The starting design is a nanobody (VHH) that sits against a DUF4352 domain-containing protein from Micromonospora, using its framework as well as its CDR loops. Everything said here about structures and binding comes from computational prediction, not measurement.

Target sequence: MRKTTTLALAATALIALGCGAGSTDETSSSGGDSAAKVEEKAAKTGKIGQPARDGKFEFTVKSSKCGVAKVGDSVLGEKAQGQFCLVTINVKNVGKESQMFDGSSQKAYAADGTEYSADTGAAIYANKNAETFLNDINPGNQVTGVVVFDIPKNVKLTKLELHDSPFSGGVTVALS

Starting nanobody: EVQLVESGGGLVQAGGSLRLSCVASGITLSRSILAWYRQPPGNERDWVATIFLDFTSYADSVKGRFTVSRDNAKNTLYLQMNSLEPEDTATYYCWDMTNRIWGQGTLVTVSS

Predicted starting complex, target first:
Amino acid sequence: MRKTTTLALAATALIALGCGAGSTDETSSSGGDSAAKVEEKAAKTGKIGQPARDGKFEFTVKSSKCGVAKVGDSVLGEKAQGQFCLVTINVKNVGKESQMFDGSSQKAYAADGTEYSADTGAAIYANKNAETFLNDINPGNQVTGVVVFDIPKNVKLTKLELHDSPFSGGVTVALS
Amino acid sequence: EVQLVESGGGLVQAGGSLRLSCVASGITLSRSILAWYRQPPGNERDWVATIFLDFTSYADSVKGRFTVSRDNAKNTLYLQMNSLEPEDTATYYCWDMTNRIWGQGTLVTVSS
């Protein structure tokens, strides 16, 4: 035998506030919405040569060159498993704090939606200075460097998704 | 199997020091681009420091107080944290950027 105890508490609190009477007083009541995080929608798709912003970084894709078999020189370098696509990107810090550009967060997509992650190891050899993206970027400063994707020879990239951090929403840039 | 395991977190008073370790198995860390990230309670993960070969870089908030280093013989990444502040309270993660592997994190709590 199971006892069900129904506790019906009808607490009818009628608070007759004169809300209609001057409740549009825009006094800055500091009361208080708890600050929920506001997720910003991704901006519309950018193009090569156009600035596109994600969070603290403003990206401008300068060029994309695919069909590259290797990066680096005869002593230090890396060969593609398929082909390298070398994407030259300017990264400008439009925020108020210094921040490193995390090359591993950058994505590229083929027309069928297949996602490719950036090859940070190859990028070391694709940039003239190994530390190009390994230092922080101070507010107002910018760095131009190469992000590398190793993709099948029969694949063409149609867009990038560029991120200011591993967990940001990203911004899309069309490559064609 | 490749794993990154952080340790060395704990409770420390402001002004104190801790050394975090990240031990790798299944890979050799000396050839990776490695980073420390931290996640303060209720916030997203923030970059702390990066090391590749002899190059190191740090977030402004930790420069002069934190030192990233690597012991290749022990296949271990370190973060020496000095002059700790309550704002350094976070879960700290090691990140192998080359292999795209996160550790599971170690909690650091700095009390005032």

Numbering runs sequentially along each chain, without an antibody scheme. The target offers mostly loop surface. The binder's Ile33, Thr50 and Phe52 cover a hydrophobic patch formed by target Met100, Thr120, Ile124 and Leu134. Binder Tyr37 and Trp95 hydrogen-bond to target Asp102, while framework Arg45 and Trp102 rest against target Phe167.

## Candidate 1: F52V and S57F

My read on F52V with S57F is a probable loss in predicted affinity. In CDR2, Phe52 lies against target Ile124 and Leu134, and Ser57 hydrogen-bonds to the Leu134 backbone. Valine has less reach and phenylalanine has no hydroxyl, so either could explain why the variant finds no reliable placement.

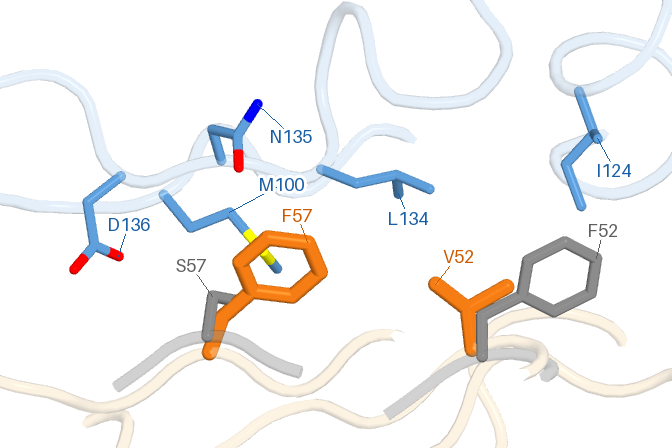
S57F and F52V, old side chains gray and new ones orange, with target Met100, Ile124, Leu134, Asn135 and Asp136 in blue. The close-ups each come from a single predicted structure, whose polar contacts are dashed; the description keeps to bonds found in a majority of the models.

## Candidate 2: D54G and F55Y

In predicted binding, D54G with F55Y is a step backward from the running best. Binder Asp54 has no consistent partner, while Phe55 leans on target Glu131. Glycine may loosen CDR2, or tyrosine's hydroxyl may fit poorly, but the resulting complex is too uncertain to tell.

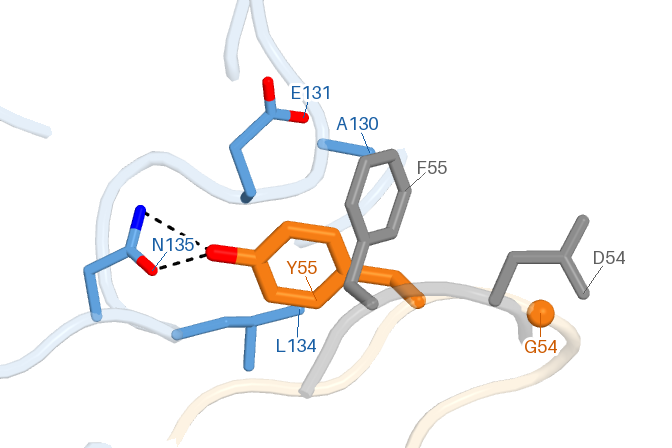
F55Y and D54G near target Ala130, Glu131, Leu134 and Asn135.

## Candidate 3: I33T and F55R

The I33T, F55R variant is expected to bind less avidly than the running best. Ile33 in CDR1 touches target Thr120, Ile124 and Leu134, a patch that plausibly suits it better than small, polar threonine. The ring against target Glu131 also disappears, and no clear binding mode emerges.

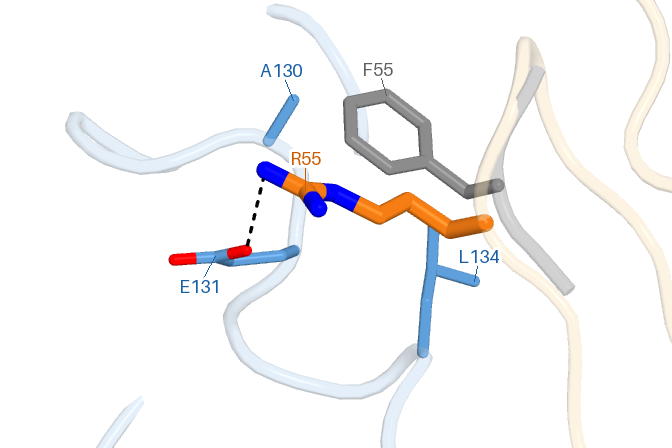
F55R near target Ala130, Glu131 and Leu134.

## Candidate 4: I33M and T50I

I read I33M with T50I as a likely drop in computed affinity. Both new side chains are hydrophobic, yet the docking becomes uncertain. Shape may matter: methionine lacks Ile33's branching, and isoleucine adds bulk where binder Thr50 already meets target Met100.

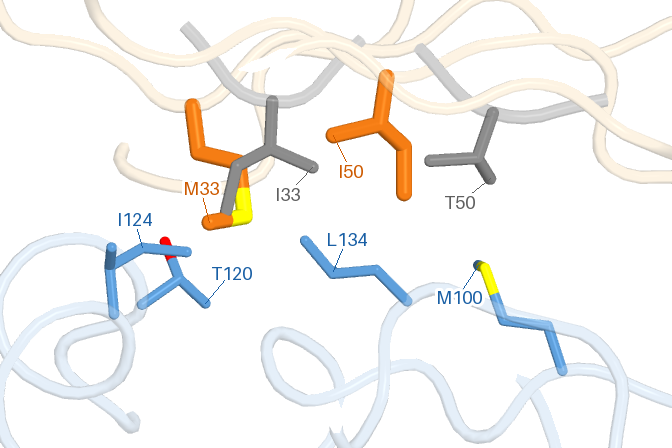
I33M and T50I with target Met100, Thr120, Ile124 and Leu134.

## Candidate 5: A59S

For modelled binding, A59S falls behind the running best. Ala59 in CDR2 makes no lasting contact with the target, yet adding a hydroxyl leaves no trustworthy pose. The contacts do not explain this.

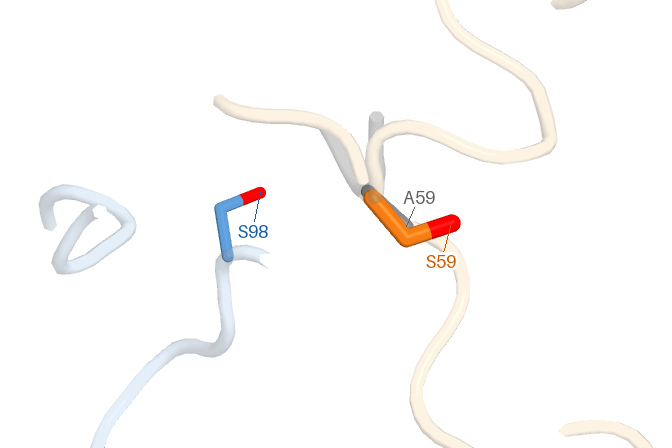
A59S beside target Ser98.

## Candidate 6: T50I and F52N

The T50I, F52N variant is predicted to bind less tightly than the running best, and its position is unresolved. Asparagine puts a polar amide where Phe52 covered target Ile124 and Leu134, probably a poor match. Isoleucine could also crowd target Met100.

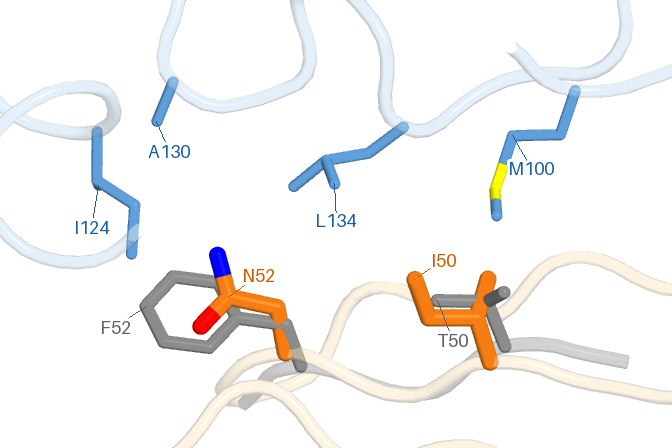
F52N and T50I with target Met100, Ile124, Ala130 and Leu134.

## Candidate 7: F52I and R100N

My read on F52I with R100N is that predicted affinity probably falls. Isoleucine keeps position 52 hydrophobic but gives up its flat ring. In CDR3, Arg100 lies along target Ser117 and hydrogen-bonds to the Ala118 backbone, which shorter asparagine may not reach. No dependable pose remains to separate these effects.

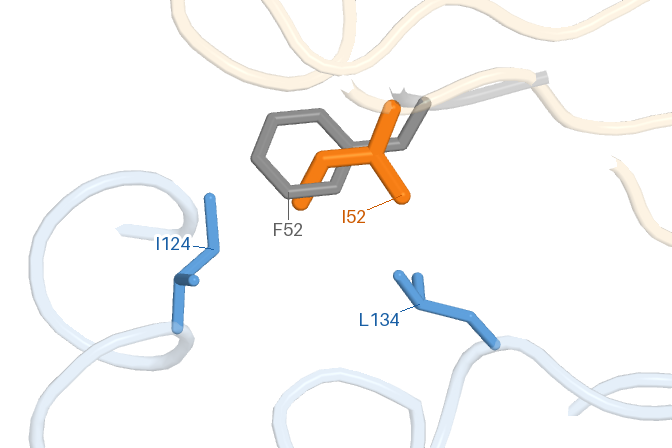
F52I beside target Ile124 and Leu134.

## Candidate 8: F55I and M97S

In computed binding, F55I with M97S is a step down from the running best. Met97 in CDR3 rests on target Met100 and Asp102, and serine would likely leave a gap there. Isoleucine also removes the ring facing target Glu131. The variant has no convincing placement.

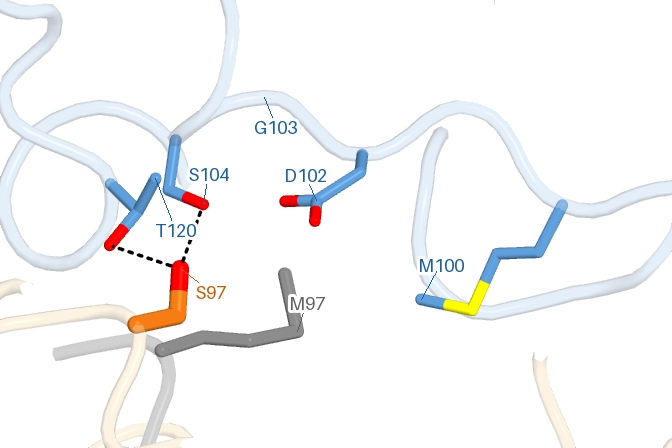
M97S with target Met100, Asp102, Gly103, Ser104 and Thr120.

## Candidate 9: F52I and Y58R

The F52I, Y58R variant is expected to hold the target less well than the running best. Binder Tyr58 only grazes target Asp136. Arginine could in principle pair with that acid, but no settled complex appears. Losing Phe52's hydrophobic cover is again a plausible, unisolated cause.

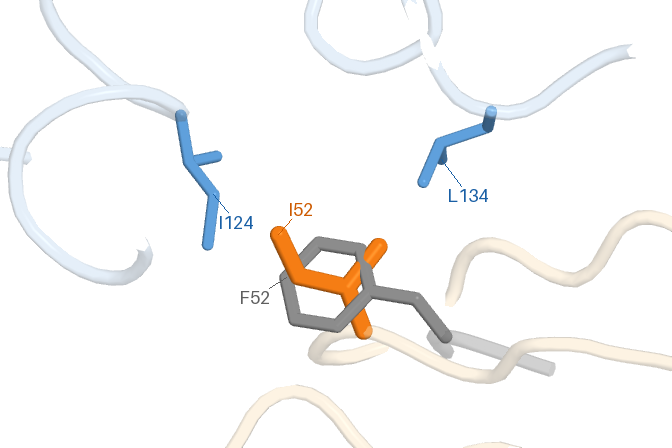
F52I with target Ile124 and Leu134.

## Candidate 10: F55R

I read F55R alone as a probable loss in modelled affinity. Arginine near target Glu131 looks attractive on charge, but the pose becomes unreliable. This suggests that Phe55's ring packing is worth more than a possible exposed salt bridge.

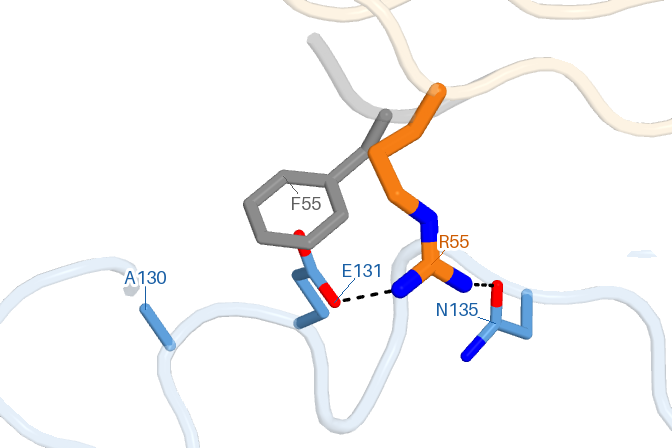
F55R near target Ala130, Glu131 and Asn135.

## Candidate 11: D54G and M97S

In predicted binding, D54G with M97S loses ground to the running best, with no well-defined complex. Only Met97 has steady contacts to lose, on target Met100 and Asp102, though glycine's flexibility could also unsettle CDR2.

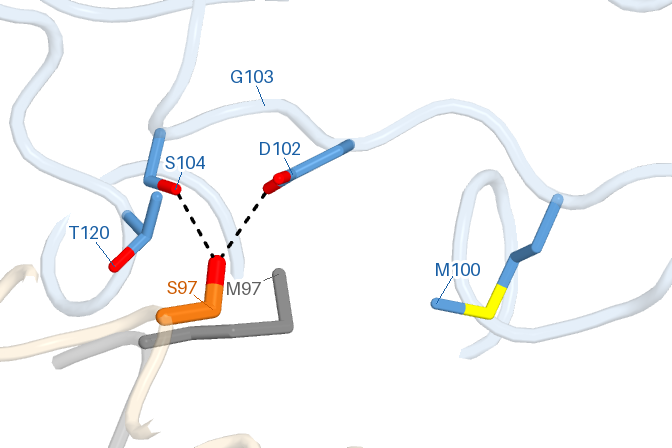
M97S near target Met100, Asp102, Gly103, Ser104 and Thr120.

## Candidate 12: Y58F and A59S

The Y58F, A59S variant is predicted to bind more avidly than the running best. Binder Phe58 skims target Asp136 as tyrosine did, and Ser59 now brushes target Ser98. Nearby, binder Trp47 gains packing on target Gln99, while binder Asp60 adds packing and a backbone hydrogen bond to Ser98. The pair may seat this edge more closely. Since A59S alone fared worse, the benefit seems to come from Y58F or the combination. Both carry forward.

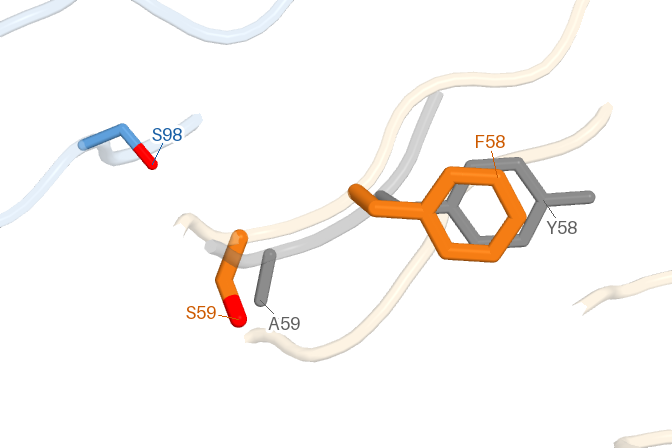
Y58F and A59S beside target Ser98.

## Candidate 13: F55L and R100K

My read on F55L with R100K is a probable large loss in predicted affinity. In the running best, Phe55 spans target Glu131, Leu134 and Asn135, while Arg100 touches target Ser117 and hydrogen-bonds to the Ser104 backbone. These conservative substitutions leave no credible pose, perhaps because leucine lacks the ring's breadth or lysine lacks arginine's spread of hydrogen-bond donors.

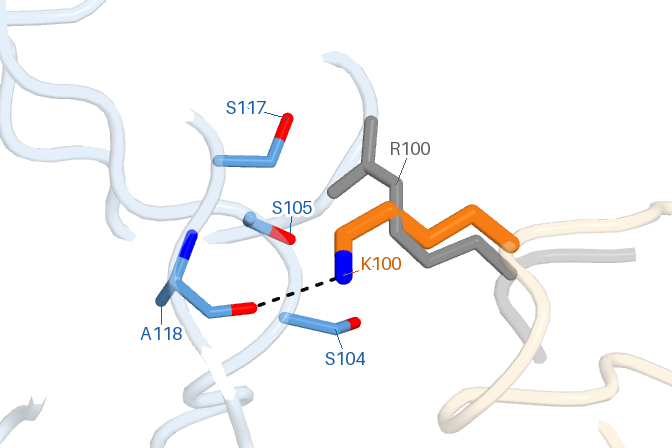
R100K with target Ser104, Ser105, Ser117 and Ala118.

## Candidate 14: T50E and S57N

In modelled binding, T50E with S57N is a long step backward from the running best, and its placement is uncertain. Glutamate would press a charge against target Met100, probably at a cost. Asparagine may be too large where binder Ser57 bonds to the target's Leu134 backbone and nestles against Asn135.

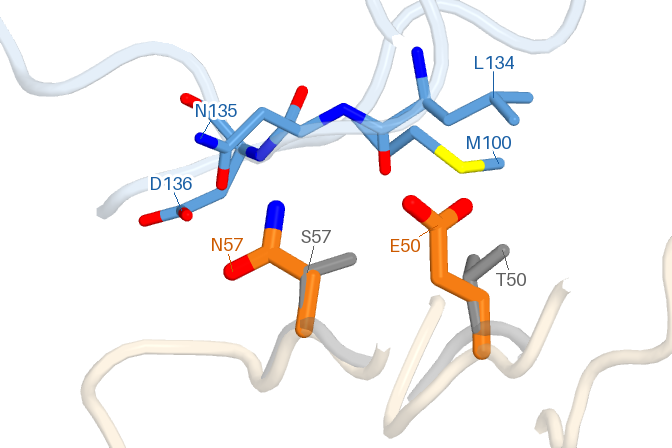
T50E and S57N, overlaid on the earlier design's pose, with target Met100, Leu134, Asn135 and Asp136.

## Candidate 15: F58W and S59R

The F58W, S59R variant is expected to bind more tightly than the running best. Binder Trp58 still only skims target Asp136, but Arg59 trades serine's light touch on target Ser98 for a salt bridge with target Glu97. Binder Asp60 loses its packing on Ser98. The new charge pair is the likeliest explanation, although tryptophan may contribute. Both substitutions are kept.

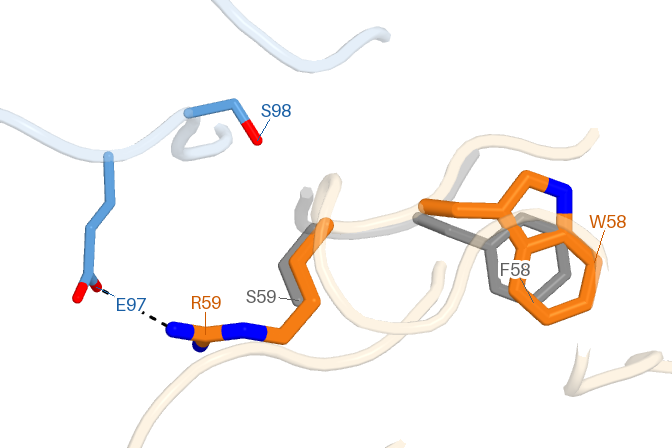
S59R and F58W beside target Glu97 and Ser98.

## Candidate 16: S32L

I read S32L as a probable gain in computed affinity, and it is kept. Neither serine nor leucine at this CDR1 position contacts the target consistently, though binder Asp60 regains its packing on target Ser98. An indirect effect on loop shape is possible, but the contacts do not establish a cause.

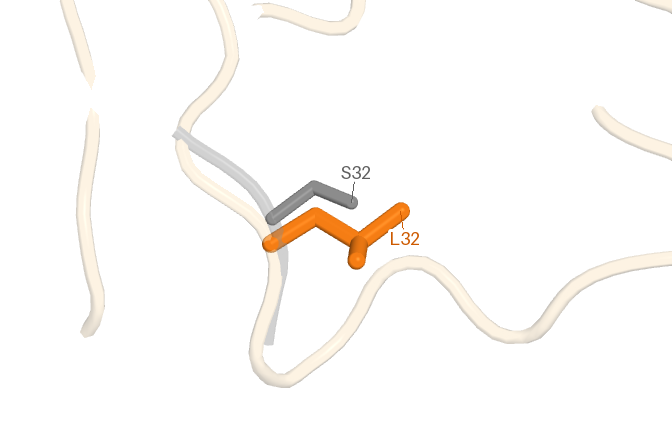
S32L, with no target residue close enough to draw.

## What the predictions favor

The best design overall is candidate 16, carrying S32L, Y58W and A59R relative to the start. It is predicted to bind far better than the starting nanobody, with a confidently modelled interface.

Final nanobody: EVQLVESGGGLVQAGGSLRLSCVASGITLSRLILAWYRQPPGNERDWVATIFLDFTSWRDSVKGRFTVSRDNAKNTLYLQMNSLEPEDTATYYCWDMTNRIWGQGTLVTVSS

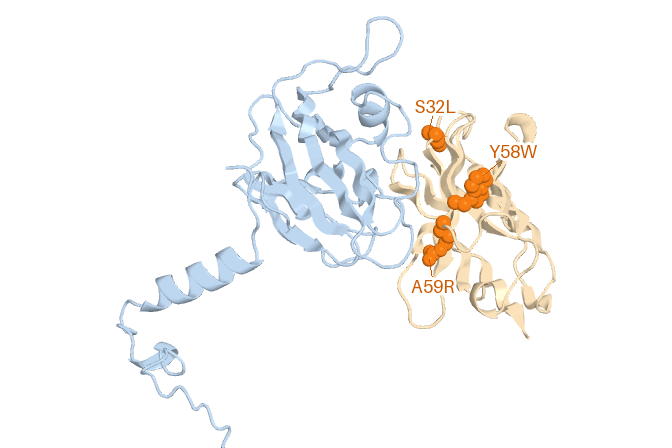
The final complex, target pale blue and binder pale orange, with side chains that differ from the start as orange spheres.

The predictions favor keeping the binder's packing core: branched Ile33, compact Thr50 and aromatic Phe52 over target Met100, Thr120, Ile124 and Leu134, with Phe55 alongside and long, nonpolar Met97 against target Met100 and Asp102. They also favor small Ser57 and far-reaching Arg100 for hydrogen bonds to the target backbone. Except at position 55, this evidence comes from paired substitutions, so individual requirements remain inferences.

Other binder anchors go untested: Tyr37 and Trp95 on target Asp102, Trp47 on Met100 and its neighbors, Arg45 and Trp102 on Phe167, and Lys63 on Asp136.

The predicted gains lie at the margins, with an aromatic at binder position 58, arginine at 59 facing target Glu97, and leucine at 32. The predictions argue against shrinking the core side chains, adding charge over the hydrophobic patch, or assuming that a similar residue will fit equally well.